User: A methionine flanked by glutamates marks a helix at this site on an Actinomycetes tRNA adenosine deaminase.

The target is: MTVLDHGDDDSGDFAAIAYREEEYWDVDLLPVTLTHDLKGLIHALRQQPSISGSLGLVSVGDDFFIIVRVYGEDVSLFLSDVTASVDWQVARDVLDYLDIDQPDDDDLDQVLPAGDLSIVADLGLDEMELGALAGDLDLYPDEVLASVSERLGFAQSFQRVLDGMG

The starting nanobody is: EVQLVESGGGLVQPGGSLTLSCAASGFTVSDANSAWYRQAPGKKRELVAGINRAGSTKYADSVKGRFTISRDNAKNSVYLQMNSLRAEDTAVYYCAALRFLYNGLITQLYWGQGTLVTVSS

Modelled complex:
Amino acid sequence: MTVLDHGDDDSGDFAAIAYREEEYWDVDLLPVTLTHDLKGLIHALRQQPSISGSLGLVSVGDDFFIIVRVYGEDVSLFLSDVTASVDWQVARDVLDYLDIDQPDDDDLDQVLPAGDLSIVADLGLDEMELGALAGDLDLYPDEVLASVSERLGFAQSFQRVLDGMG
Amino acid sequence: EVQLVESGGGLVQPGGSLTLSCAASGFTVSDANSAWYRQAPGKKRELVAGINRAGSTKYADSVKGRFTISRDNAKNSVYLQMNSLRAEDTAVYYCAALRFLYNGLITQLYWGQGTLVTVSS
């Protein structure tokens, strides 16, 4: 399933929030400016009540994705590719939050996810499964997040939100 | 250099059994999370079975009770015992490993080349 146009511009970048106040998930788009503002993203997630915490889903073109989970004061982060920190401040901010130094030159020729691989394991996508999705070279970042949404049970809401982006 | 080499695939009749092997080199298999995935023609690659560093296992619902994943640290290998095979199990089976780097804060995924399992009468 192809969620967004994978052309040579950044019109497909997005930030979304997924949350549950009752038994069903809701998904909304967040301002696209939050694709480069980690502090603002965490703040927005913290304002939304959610039974198991709220999820921030960030997709940047063909480059990378970020998952953020906020439950009260607890913040968990997953970055799909540490090499994004070379060109993208939001990715560097994730590494700084995790207290991870800038990758060495030897690491920069590899796709290396960083952070909490178990970030949504209690919600139905364990660390092996998330790692496999993040490392799948045939999938774009938004396709990975669509697979995440399917496993967690909000695929229809996620697709509806992305269809509305035009 | 990290390599995962699968073997043991082949043609088998429904109800039969096969053991798939995945020989790992370039890393210690007990330090990684390992899994078997499969992909049938026209379908997405799906998790079949996983075993984490602590030895805990997970299985897809479609294979529970029929398949068993195991790890042999002395041989640096991962196995998938497949029993009571069905036509629906026909697929290319891939071994995958997630290595944990930088004190577990960074991971890297490796795949084997795949081994074909055909279940047909």

How do they meet?

Reply: The binder's A35, Y37, L98 and L109 surround that methionine, M128, while CDR3 makes backbone hydrogen bonds to a target loop at P113 and G115. Numbering is sequential along each chain. Every structure and outcome here is a prediction, with no binding measurements behind it. Each variant is compared with the parent, the best design so far.

User: Does the N33S+Q108R variant still hold onto the target as well as before?

Reply: Yes, about as well in the prediction, so the parent stays. In CDR1, S33 keeps the hydrogen bond to target E127. In CDR3, R108 trades glutamine's contacts with target Q110 and L112 for hydrogen bonds to the D109 and Q110 backbone. Nearby CDR3 contacts also shift, so gains and losses may cancel.

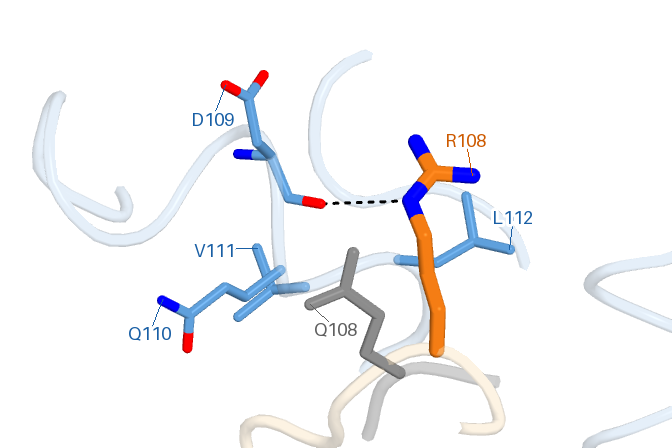
Q108R, with the old side chain gray, the new one orange, and target D109, Q110 and L112 blue. Throughout, dashed lines are the polar contacts of just the one model drawn; some don't hold up in repeat predictions, and the text doesn't count them.

User: Is S34R+L109I predicted to be the better binder?

Reply: No, it is predicted worse. In the parent, CDR1's S34 only grazes target M128, while CDR3's L109 rests against M128, G131 and A132. The variant has no reliable placement. Either arginine's bulk or isoleucine's branching could disturb the fit against this helix.

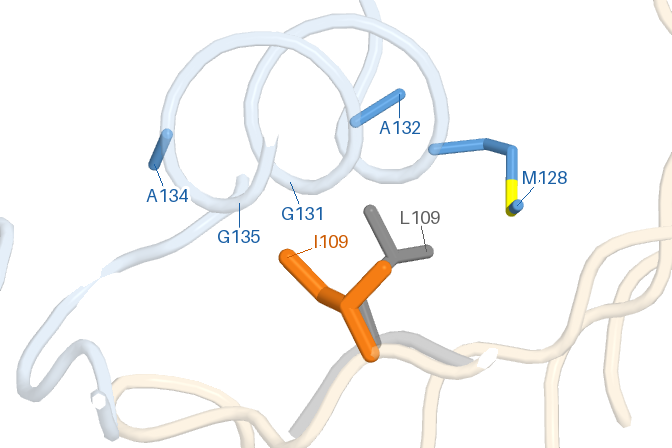
L109I overlaid on the parent's pose, beside target M128, G131 and A132.

User: Does I106W do anything to binding at all?

Reply: Yes, it weakens predicted binding. CDR3's I106 nestles among target V82, I100, L112 and A114. Tryptophan is also hydrophobic but may be too large for that patch, though its own contacts are uncertain.

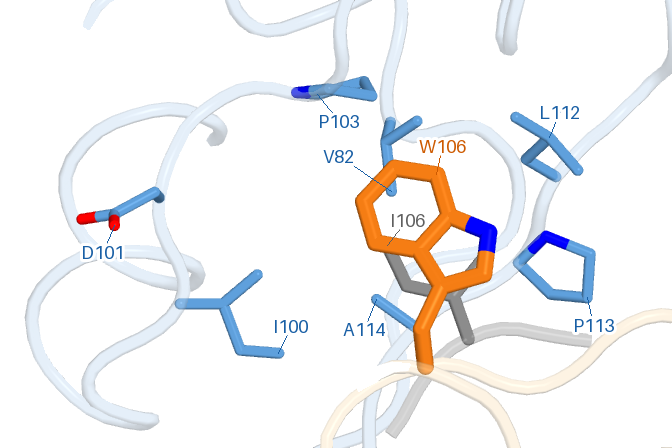
I106W among target V82, I100, L112 and A114.

User: Verdict on Y102F+T107A?

Reply: Predicted beneficial, and it becomes the parent. Both changes lie in CDR3. Neither ring at 102 touches the target steadily. A107 keeps the backbone hydrogen bond to target P113 and adds contact with L117, while binder F100 now leans on target E127. Alanine may let the loop settle closer, but neither change is tested alone.

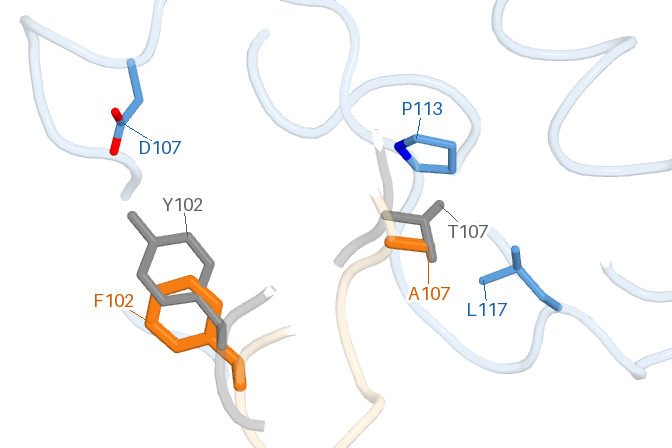
Y102F+T107A, with target D107, P113 and L117.

User: Does I106W improve binding on this new parent?

Reply: No, predicted binding is far worse. Binder I106 now touches target I100, and the tryptophan variant again cannot be placed with confidence. Losing in both backgrounds suggests that the large ring itself fits poorly.

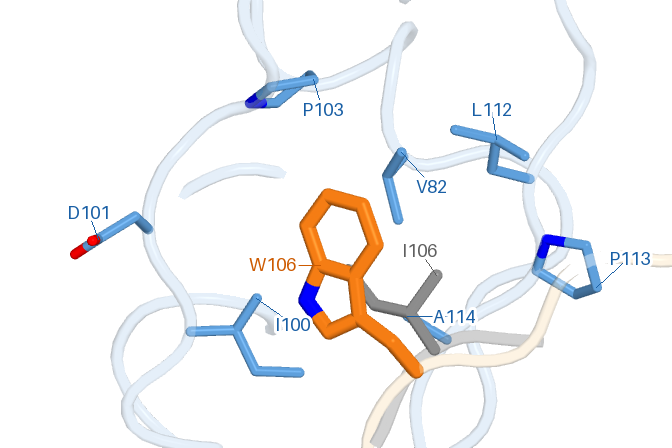
I106W near target I100, L112 and P113.

User: Judge the N33D variant: does binding drop?

Reply: Yes, it is predicted to drop sharply. Binder N33 hydrogen-bonds to target E127, whereas the variant has no dependable pose. Asparagine and serine can both donate that bond. Aspartate cannot, and its negative charge probably repels the glutamate.

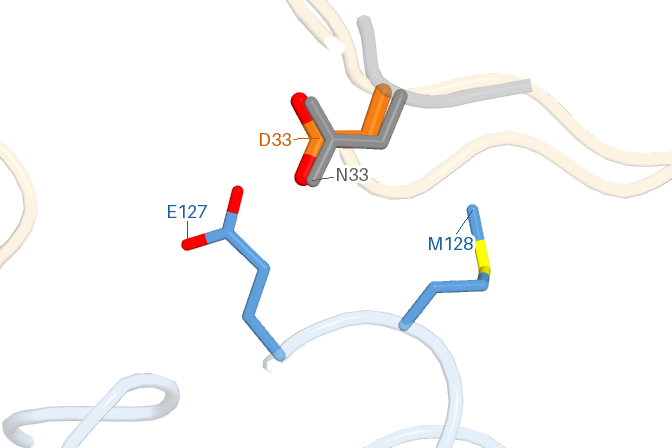
N33D beside target E127 and M128.

User: Does L98Y hold on as well as the parent?

Reply: No, it is expected to hold on far less well. CDR3's L98 lies against target L117, E127 and M128, spanning loop and helix. Tyrosine's contacts are unresolved, but a longer, rigid side chain with a polar tip plausibly crowds this junction.

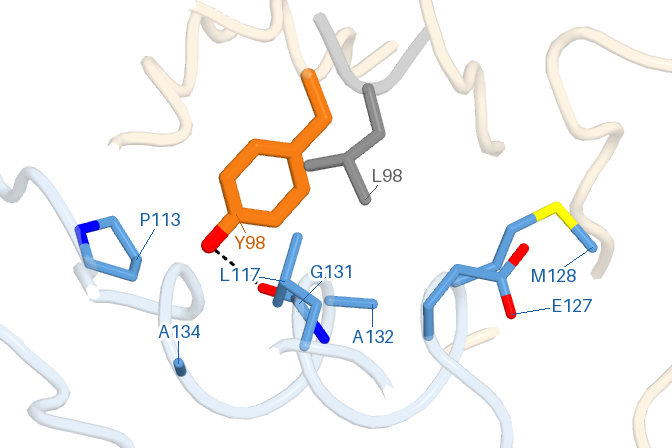
L98Y with target L117, E127 and M128.

User: Is L98Q+L109A predicted to bind better?

Reply: No, it is predicted far worse, and no convincing complex emerges. Glutamine puts a polar group where binder L98 meets target L117 and M128, and alanine shortens the side chain that reaches target A132. Lost hydrophobic contact is a likely cause, though either change could be responsible.

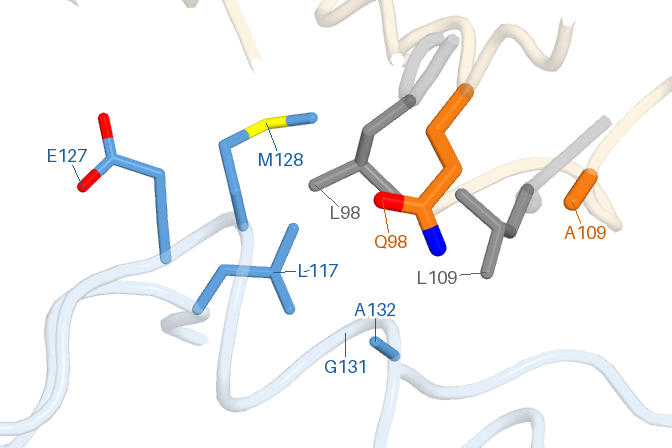
L98Q+L109A near target L117, M128 and A132.

User: Does F100S+L105Y affect binding at all?

Reply: Yes, modelled binding weakens. In the parent's CDR3, F100 rests on target E127, while L105 touches target I100 and bonds backbone to backbone with G115. The variant's placement is uncertain. Serine gives up a broad contact surface and tyrosine adds bulk, and either might cost binding.

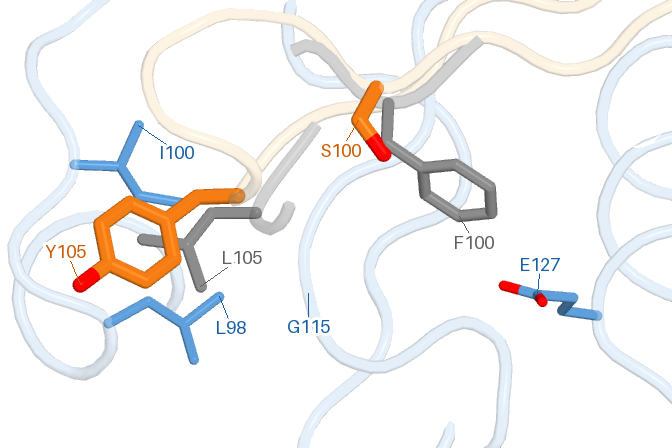
F100S+L105Y with target I100, G115 and E127.

User: Verdict on A35F?

Reply: Strongly detrimental in the prediction. The methyl group of CDR1's A35 already meets target M128. A phenyl ring probably takes space that the methionine needs, though there is no trustworthy pose to confirm a clash.

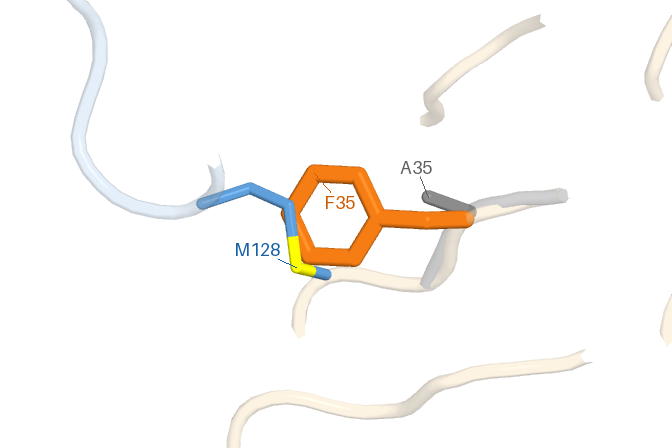
A35F overlaid on the parent's pose, beside target M128.

User: Does A107T+Q108R improve binding?

Reply: No, it makes predicted binding far worse. In the parent, A107 meets target P113 and L117, and Q108 meets Q110 and L112. The variant has no clear binding mode. Threonine and arginine appear together in the roughly neutral N33S+Q108R variant, so background may matter, but the contacts don't explain so large a drop.

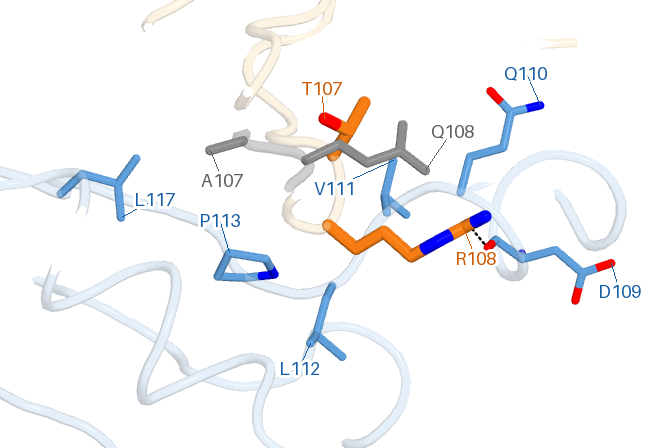
A107T+Q108R alongside target Q110, L112, P113 and L117.

User: Judge L105F: does binding fall?

Reply: Yes, computed binding falls steeply. Binder L105 sits against target I100 with its backbone bonded to G115, and the variant cannot be positioned reliably. Together with the variant containing L105Y, this suggests that an aromatic ring fits poorly where the backbones come so close.

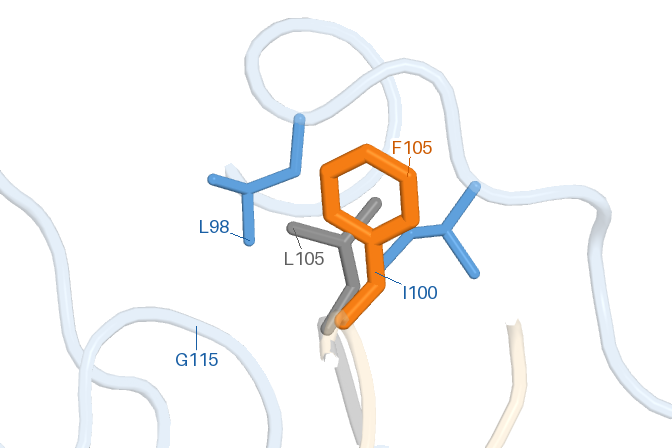
L105F near target L98, I100 and G115.

User: Does L101I still hold onto the target as well?

Reply: Yes, and it is predicted to hold far better, becoming the parent. Neither leucine nor isoleucine at this CDR3 position makes lasting contact with the target, so the contacts don't explain the gain. Isoleucine branches nearer the backbone and might favor a useful loop shape.

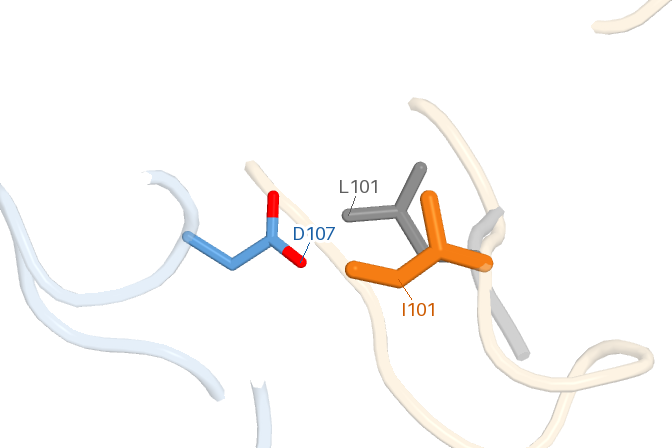
L101I with target D107.

User: Is Q108K predicted to be the better binder here?

Reply: Yes, predicted better, and it becomes the parent. Binder Q108 by now just rests against target L112. Lysine keeps that contact and adds a salt bridge to target D107, the likely source of the gain. Arginine shows no such bridge in N33S+Q108R, so geometry or background may matter as well as charge.

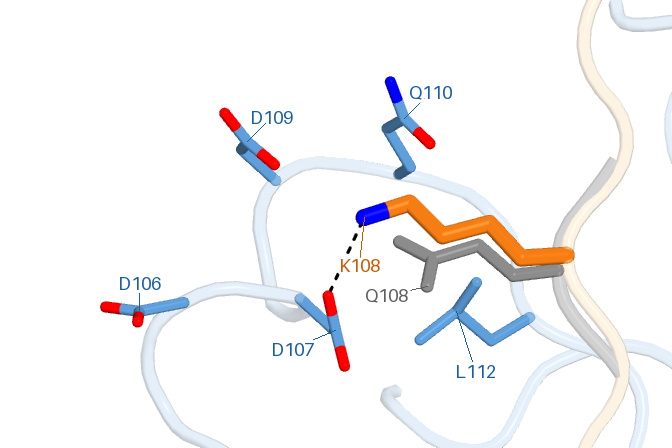
Q108K beside target D107, Q110 and L112.

User: Does L109D do anything to binding?

Reply: Yes, it greatly weakens predicted binding, so the parent stays. Binder L109 covers target A132, and the variant finds no well-defined pose. Aspartate would put a charge against a nonpolar stretch of helix, probably shedding water with nothing to compensate.

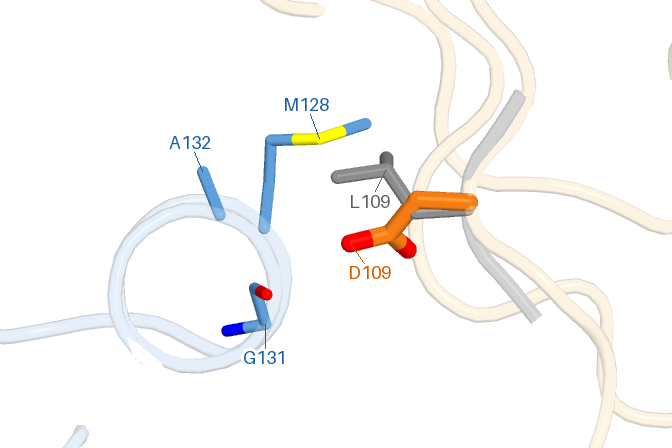
L109D overlaid on the parent's pose, near target M128, G131 and A132.

User: Which design comes out best overall?

Reply: The one carrying L101I+Y102F+T107A+Q108K, all in CDR3. It has a confidently modelled interface and is predicted to bind far better than the start.

Its sequence is: EVQLVESGGGLVQPGGSLTLSCAASGFTVSDANSAWYRQAPGKKRELVAGINRAGSTKYADSVKGRFTISRDNAKNSVYLQMNSLRAEDTAVYYCAALRFIFNGLIAKLYWGQGTLVTVSS

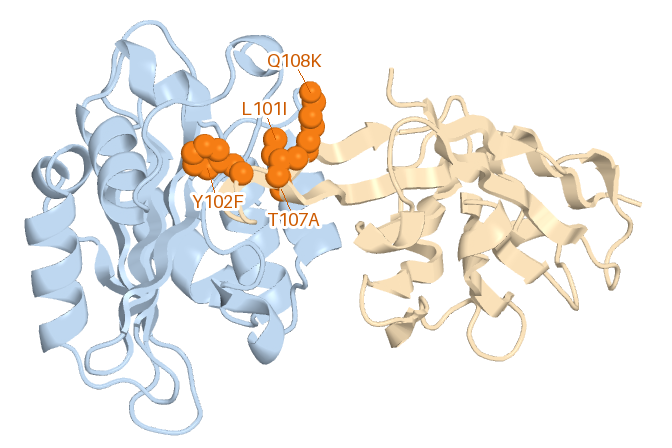
The whole final complex, with the target pale blue, the binder pale orange and the changed side chains as orange spheres.

User: What does this target want from a binder?

Reply: The predictions favor a close hydrophobic fit on the helix: the binder's small A35, framework Y37 and aliphatic L98 around target M128, with binder L109 over target A132. Along the target's loops, they favor aliphatic binder L105 and I106 against target I100, joined in the final design by F102, and backbone hydrogen bonds from binder L105 and A107 to target G115 and P113. They also prefer isoleucine at binder position 101, despite its lack of steady contact.

The target's acidic residues suit hydrogen-bond donors and positive charges. Binder N33 and R53 meet target E127, binder K58 meets D126 and E129, and binder K108 meets D107, although Y37, R53 and K58 are never varied.

The predictions disfavor aspartate at binder positions 33 and 109, and the aromatic replacements tried at 35, 98, 105 and 106.